An arginine projected from the middle of a long, largely hydrophobic helical face on the target, a GntR-type helix-turn-helix domain-containing protein from Nocardioidaceae. A helical minibinder of 74 residues was modelled against this face. All structures and binding outcomes described here were computed, and none was measured experimentally.

Target sequence: MARYREIADDLRRRITEGEFDVGDQLPSIATLQEHYDVPGLGTIRQAQQILFDQGMIVTRQGVGAFVVSAAPRPRTIDVVQRLKAARAAIDDALAALAEAAPVSDETATTYRCGFCDATLSSSDQAELVAWADEHTDTAHPEERDWPNTYSIYYPNHPPLQPPQVYYRWPGGKSNYPSERR

Starting binder sequence: MSEKLRRRIRFITDELIVFREELSELIFNPEGLEDYLEEVREFVSFKLERIAELFKEAGFEELYKKIKEVLNNQ

Predicted structure:
Amino acid sequence: MARYREIADDLRRRITEGEFDVGDQLPSIATLQEHYDVPGLGTIRQAQQILFDQGMIVTRQGVGAFVVSAAPRPRTIDVVQRLKAARAAIDDALAALAEAAPVSDETATTYRCGFCDATLSSSDQAELVAWADEHTDTAHPEERDWPNTYSIYYPNHPPLQPPQVYYRWPGGKSNYPSERR
Amino acid sequence: MSEKLRRRIRFITDELIVFREELSELIFNPEGLEDYLEEVREFVSFKLERIAELFKEAGFEELYKKIKEVLNNQ
Repeated sequence: MARYREIADDLRRRITEGEFDVGDQLPSIATLQEHYDVPGLGTIRQAQQILFDQGMIVTRQGVGAFVVSAAPRPRTIDVVQRLKAARAAIDDALAALAEAAPVSDETATTYRCGFCDATLSSSDQAELVAWADEHTDTAHPEERDWPNTYSIYYPNHPPLQPPQVYYRWPGGKSNYPSERR
Repeated sequence: MSEKLRRRIRFITDELIVFREELSELIFNPEGLEDYLEEVREFVSFKLERIAELFKEAGFEELYKKIKEVLNNQ
């Protein structure tokens, strides 16, 4: 277990056991470094970030960290809320772009690289796949240990269907997104 | 509208659609995120910054500002 997680677990236990009440200021970062015997303040800040994400503490700039709840919440709740907020903003942007310029259809399927603006349009799926694999290897060699995604645009792509995403795996094996045939 | 702007709008639209799907996949399985919360936060911030720059380069100042606002709230 990473040291900052151990520290966060221990601080959480100390709060839930009542060593620090709601409204109390936690010991300073320097005091916590000494208590937990860690050389850098970054480890303490990472531990405090976990408690902040769980709604247990807040920080006040220039003052310190304060307990606001002895009841931790799952960290994923805040992350999911932020993901939903981002998705809502993307939906709003899509609506604005559709009003400004309706998307025109192409007569062939188009693949678009996820790392750059390279595209290929073809009626031959094998050509598109071969191109995507070769393009990733030749144009993005520094990214070869990461999958590249390719957006797929069929002729007359329906506005309500999400684009298919082609994952190109390291080592050359390709994995296409699921699609209805 | 110019053909150049039309191609730029299509490119941005495609980036938004892909990112929307990535967000939906992350939202679908929140329990799977517990060990990757920092990586997810970094990924979302990177994509939002990329999208904001695309809007700025294409001259969509209102959309740029809205995306930057969302990024600052991450």

That arginine, Arg87, met Leu23, Ser24 and Ile27 of the binder's first helix, while binder Leu16 and Phe19 rested on target Ile90. Each mutant was built from and compared with the parent sequence, meaning the best design available at that point.

## Mutant 1: Val18Ile

Val18Ile, compared with the parent sequence, was predicted to preserve affinity for the target. Neither valine nor the slightly larger isoleucine made steady contact from this position in the first helix, so the extra carbon apparently had nothing to pack against. The parent was retained.

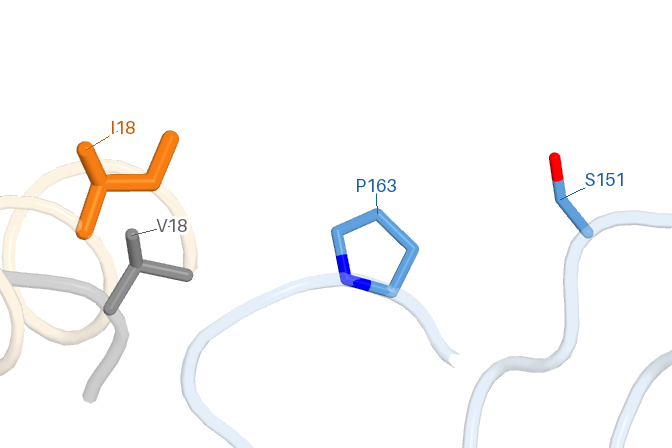
Val18Ile near target Ser151 and Pro163, with the old side chain gray, the new one orange and target residues blue. In every panel, a dashed line is a polar contact in that particular model; the text counts only contacts that most of the models share.

## Mutant 2: Val18Ile/Glu25Gln/Glu31Trp/Gly32Glu

Applied to the parent, Val18Ile/Glu25Gln/Glu31Trp/Gly32Glu favored predicted binding, and the mutant became the new parent. The binder shifted, and Ile18 now packed against target Tyr154, His157 and Leu160, with a backbone hydrogen bond to Gln164. Binder Glu15 also reached His157. Gln25 only grazed target Val165, while Trp31 and Glu32 in the second helix had no steady partners. The broader interface plausibly explained the gain, but Val18Ile alone had been neutral, and no single mutation could be credited.

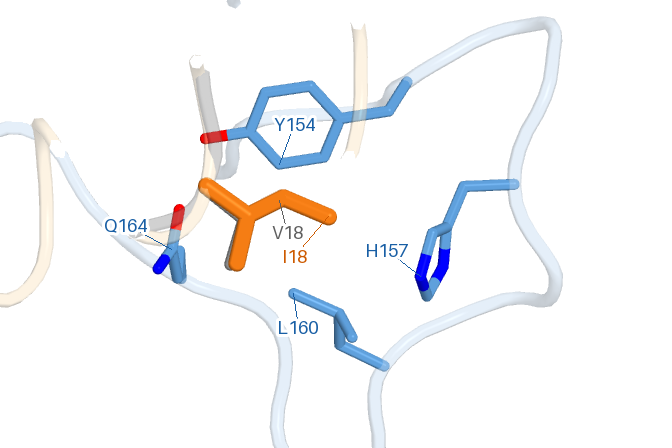
Val18Ile with target Tyr154, His157, Leu160 and Gln164, the old binder superimposed on the new pose.

## Mutant 3: Arg41Glu/Val44Ile

The Arg41Glu/Val44Ile substitutions in the third helix were neutral with respect to predicted affinity. Arg41 had lain near the like charge of target Arg82, whereas glutamate formed salt bridges with Arg75 and Arg82. Ile44 packed on target Arg82 and Leu83, where valine had scarcely reached the surface. Binder Asn73 lost its backbone hydrogen bond to Arg82, but the contacts did not clearly explain why such complementary chemistry brought no gain. Neither mutation was kept.

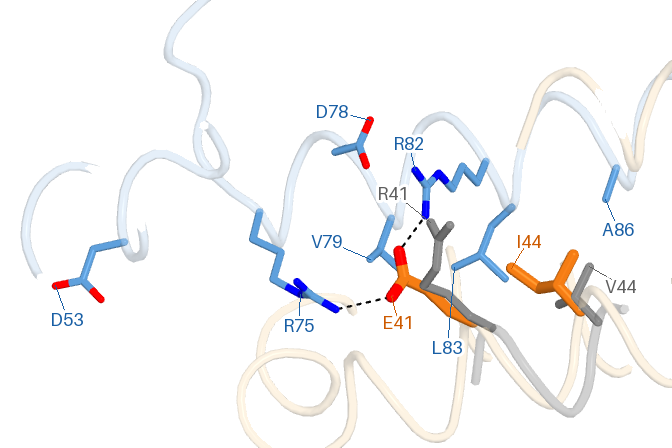
Arg41Glu/Val44Ile with target residues including Arg75, Val79, Arg82 and Leu83.

## Mutant 4: Glu21Leu/Leu23Ala/Trp31Phe/Leu63Lys

Glu21Leu/Leu23Ala/Trp31Phe/Leu63Lys was predicted to reduce affinity greatly, and no reliable pose emerged. In the parent, Glu21 had lain against target Ile152 and Gln164, Leu23 against Ala86 and Arg87, and Leu63, in the fourth helix, against Ala93 and Leu97. Trp31 had lacked a steady partner. Shortening one leucine and replacing another with a charged residue may have undermined the hydrophobic packing, although the individual effects could not be separated. The parent stood.

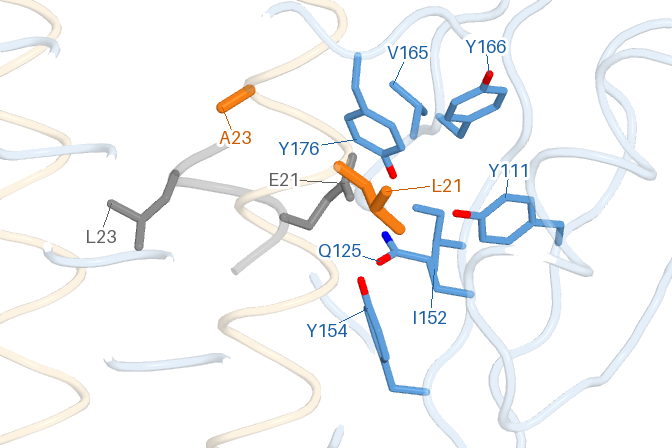
Glu21Leu/Leu23Ala superimposed on the earlier pose, with target residues including Ile152, Tyr154 and Val165.

## Mutant 5: Arg10Glu/Phe55Tyr

Arg10Glu/Phe55Tyr strongly disfavored binding in the prediction, leaving the binder without a dependable placement, and was discarded. Arg10, early in the first helix, had formed a salt bridge with target Glu106 and packed on Val103 and Asn156. Glutamate there would face a like charge. Phe55, in the third helix, had covered target Ala93 and Leu97, which offered no side-chain partner for a tyrosine hydroxyl. Either change could have been responsible.

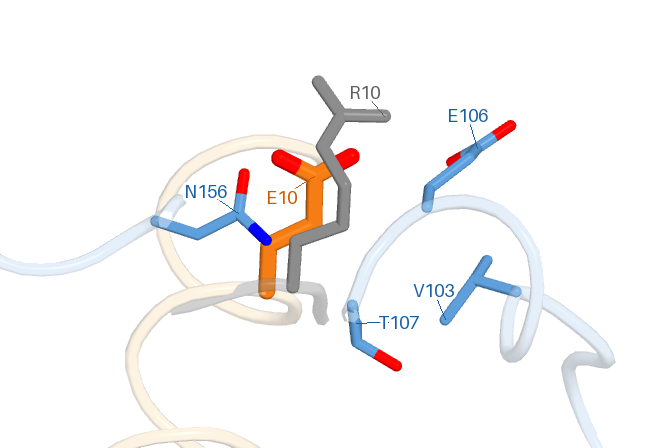
Arg10Glu superimposed on the earlier pose, with target Val103, Glu106, Thr107 and Asn156.

## Mutant 6: Glu21His

The Glu21His substitution enhanced predicted affinity and was carried forward. Glutamate had packed on target Ile152 and Gln164. Histidine kept the Gln164 contact and added a hydrogen bond to the backbone of Val165, a strand residue. The imidazole ring, which can either donate or accept a hydrogen bond, probably suited this backbone better than a carboxylate did. The gain came despite the loss of the backbone bond between binder Asn73 and target Arg82.

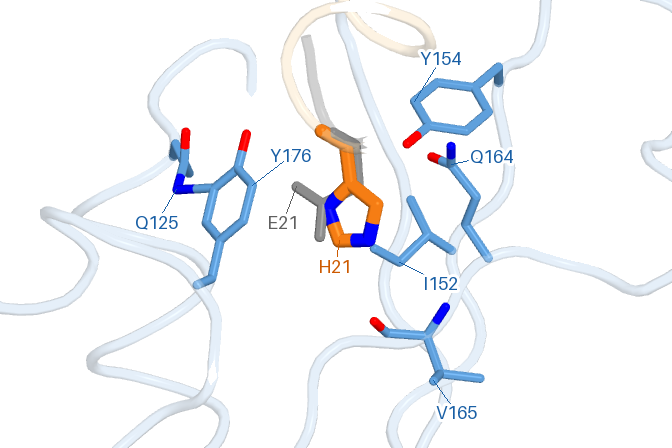
Glu21His with target residues including Ile152, Gln164 and Val165.

## Mutant 7: Thr13Ala/Glu15Asp/Ser24Thr/Ile27Asn

Relative to the parent, Thr13Ala/Glu15Asp/Ser24Thr/Ile27Asn was expected to reduce affinity severely, and its pose could not be established. Thr13 had packed on target Thr107, Glu15 and Ser24 had hydrogen-bonded to His157 and Arg87 respectively, and Ile27 had covered Leu83, Lys84 and Arg87. A polar asparagine on that hydrophobic patch was one plausible cause, but shorter side chains at positions 13 and 15, or branching at 24, could also have contributed. None was retained.

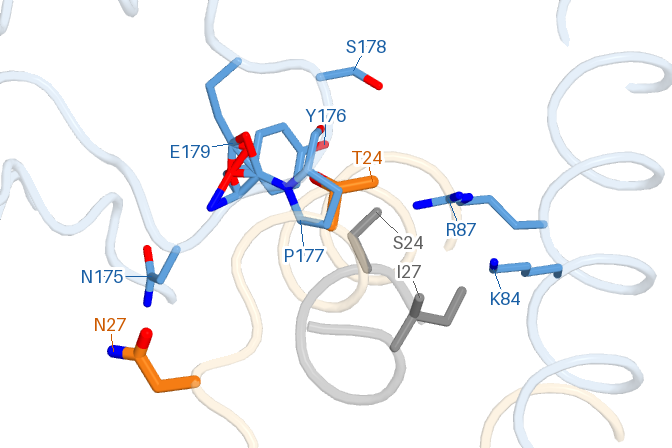
Ile27Asn/Ser24Thr superimposed on the earlier pose, with target residues including Lys84, Arg87 and Tyr176.

## Mutant 8: Asp14Ser

Applied to the parent, Asp14Ser disfavored modelled binding and was set aside. Aspartate had packed on target Tyr154 and Asn156 and hydrogen-bonded to the Asn156 backbone. Serine instead bonded to the Pro155 backbone and touched His157. Binder His21 gained target Tyr111, but both it and Ile18 lost contacts with Gln164. The aspartate therefore seemed to hold the first helix in register with this target loop.

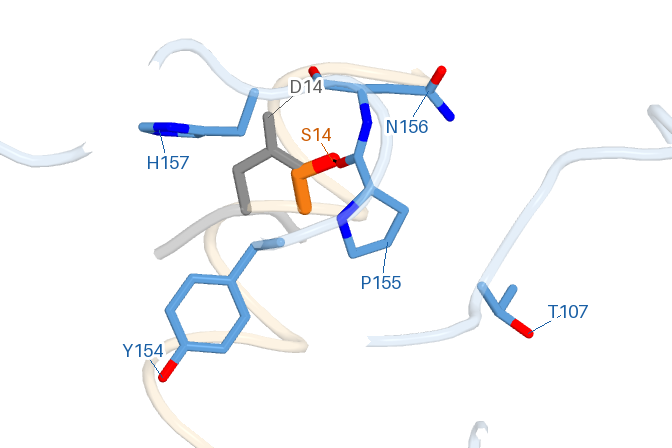
Asp14Ser with target Thr107, Tyr154, Pro155, Asn156 and His157.

## Mutant 9: Ile18Arg/Phe28Tyr

The Ile18Arg/Phe28Tyr substitutions reduced computed affinity and were not adopted. Ile18 had nestled among target Tyr154, His157 and Leu160, whereas arginine merely brushed Tyr154 and Gln164. At the end of the first helix, Phe28 had packed on target Asn175 and Pro177, and tyrosine lay on Tyr176 instead. The binder moved, and its Asp14 lost Tyr154 and Asn156. A long, charged side chain probably fitted poorly at position 18, though the tyrosine may have shared in the effect.

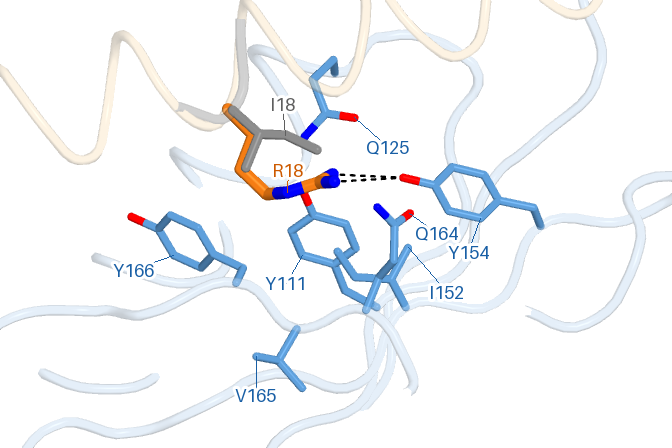
Ile18Arg with target residues including Tyr154 and Gln164, the old binder superimposed on the new pose.

## Mutant 10: Arg10Leu/Ser24Ile

Arg10Leu/Ser24Ile was predicted to reduce affinity sharply, leaving the parent in place. Leu10 kept arginine's contact with target Val103 but not with Asn156. Ile24 packed on target Arg87 but could not reproduce serine's hydrogen bond. In the altered pose, binder Asp14 abandoned target Tyr154 and Asn156 for Arg112 and Ser151. Its new salt bridge with Arg112 apparently did not compensate for the polar contacts lost.

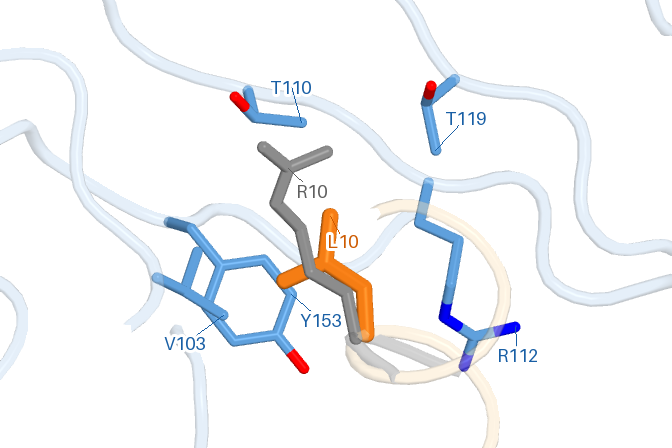
Arg10Leu with target residues including Val103 and Arg112, the old binder superimposed on the new pose.

## Mutant 11: Arg6Tyr/Asp14His

Introduced into the parent, Arg6Tyr/Asp14His disfavored predicted binding and was dropped. Tyr6 packed on target Val103, which arginine had hardly touched. His14 hydrogen-bonded to target Gln125 and Tyr154 instead of the Asn156 backbone. The binder shifted, its Ile9 leaving target Leu97 and its Glu15 exchanging a bond to His157 for one to Gln164. As with serine at position 14, new hydrogen bonds seemed a poor substitute for the original, although Tyr6 was not tested separately.

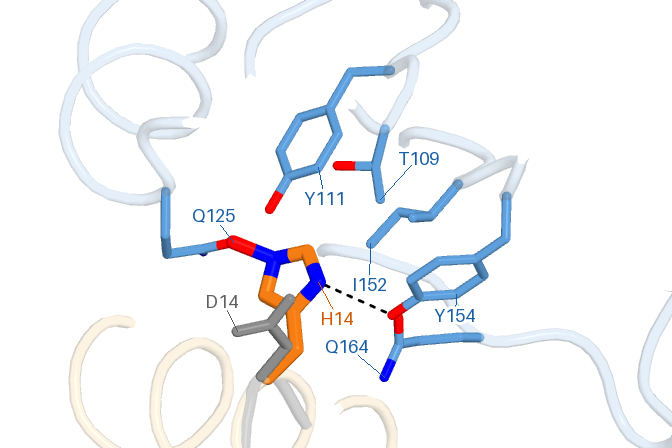
Asp14His with target residues including Gln125, Ile152 and Tyr154, the old binder superimposed on the new pose.

## Mutant 12: Met1Leu/Ile17Leu

The Met1Leu/Ile17Leu substitutions enhanced modelled affinity, and both entered the parent sequence. The partners were unchanged, with the N-terminal residue on target Ala101 and residue 17 on Leu94 and Tyr154. Binder Val70 gained a contact with target Ala86. Leucine favors helices more than isoleucine does and may have steadied the first helix, but the contacts offered little explanation.

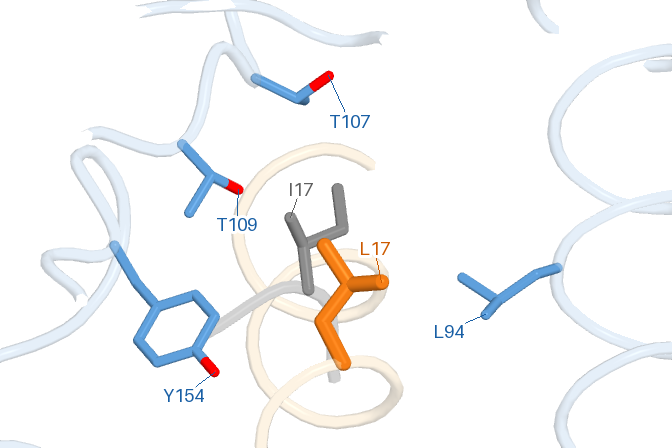
Ile17Leu with target Leu94, Thr107, Thr109 and Tyr154.

## Mutant 13: Ile12Leu

Ile12Leu, compared with the parent, was predicted to preserve affinity and was not carried forward. Isoleucine had packed on target Leu97, which leucine only skimmed. Binder Phe28 gained target Arg180, while Leu23 lost Leu83, and Trp31 lost contacts it had by then acquired with Arg12 and Thr16. Position 12 appeared to tolerate either aliphatic isomer.

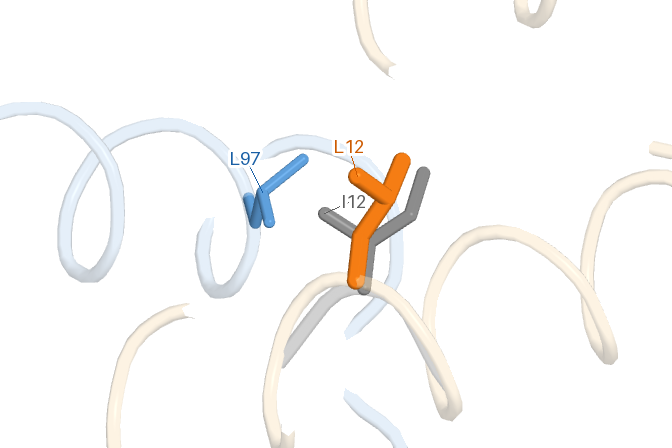
Ile12Leu with target Leu97.

## Mutant 14: Pro30Phe

Applied to the parent, Pro30Phe disfavored computed binding and was rejected. Proline, at the start of the second helix, had packed on target Pro72 and Val80. Phenylalanine kept Val80 but traded Pro72 for Thr76. Binder His21 and Ser24 gained target Tyr176, while Phe28 lost it, Leu23 lost Leu83 and Trp31 lost Arg12. The compact, rigid proline probably positioned this turn better than the bulky aromatic did.

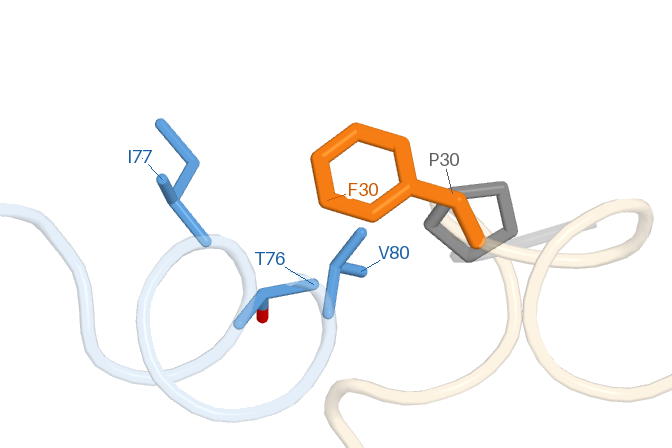
Pro30Phe with target Thr76, Ile77 and Val80, the old binder superimposed on the new pose.

## Mutant 15: Ile18Val/Phe19Tyr/Gln25Met/Ile27Ala

The Ile18Val/Phe19Tyr/Gln25Met/Ile27Ala substitutions markedly reduced predicted affinity, yielding no credible pose, and were not kept. Gln25 had lacked a steady partner, but Ile18 had packed on target Tyr154, His157 and Leu160, Phe19 on Ile90, and Ile27 on Leu83, Lys84 and Arg87. Trimming both isoleucines while adding a hydroxyl near Ile90 probably eroded the hydrophobic fit, although no single cause was isolated.

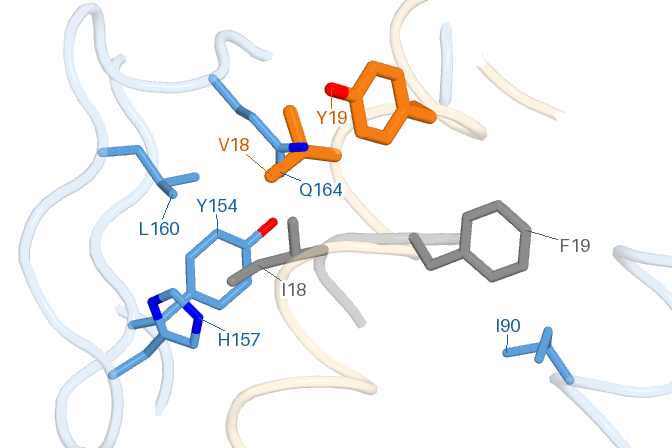
Ile18Val/Phe19Tyr superimposed on the earlier pose, with target Ile90, Tyr154, His157, Leu160 and Gln164.

## Requirements of the site

The best design was mutant 12, which carried Met1Leu/Ile17Leu/Val18Ile/Glu21His/Glu25Gln/Glu31Trp/Gly32Glu. It had a confidently modelled interface and was predicted to bind far better than the starting design.

Final binder sequence: LSEKLRRRIRFITDELLIFRHELSQLIFNPWELEDYLEEVREFVSFKLERIAELFKEAGFEELYKKIKEVLNNQ

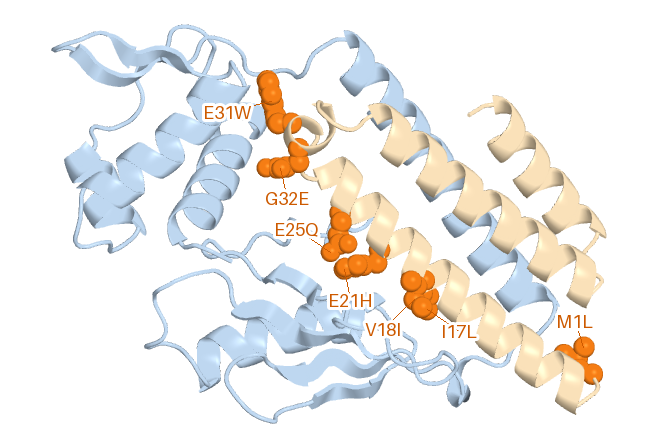
The final complex, with the target pale blue, the binder pale orange and side chains that differ from the start as orange spheres.

The predictions favored a continuous hydrophobic surface against target Leu83, Ile90, Ala93, Leu94 and Leu97, supplied by binder Leu16, Leu17, Phe19, Leu23, Ile27, Phe55 and Leu63. Along its edge, binder Ser24 hydrogen-bonded to target Arg87, while Arg20 and Arg10 paired with the acidic Asp91 and Glu106.

They also favored engaging the target's loop and strand from Tyr154 to Val165, using aspartate at binder position 14 for the Asn156 backbone, isoleucine at 18 for packing, and histidine at 21 for the Val165 backbone. At the second helix, proline suited position 30. In the final model, neighboring Trp31 lay among target residues including Arg12, Met56 and Pro72, and Glu32 formed a salt bridge with Arg12, though neither was tested alone.

The clearest changes to avoid were serine at position 14 and phenylalanine at 30, each unfavorable by itself in the predictions. Combined mutants also argued, less specifically, against shrinking the hydrophobic side chains, making them polar, or replacing Arg10 and Ser24. Added contacts, even salt bridges, did not reliably improve predicted binding, and every mutant that lost the Asp14 bond to the target loop fared worse.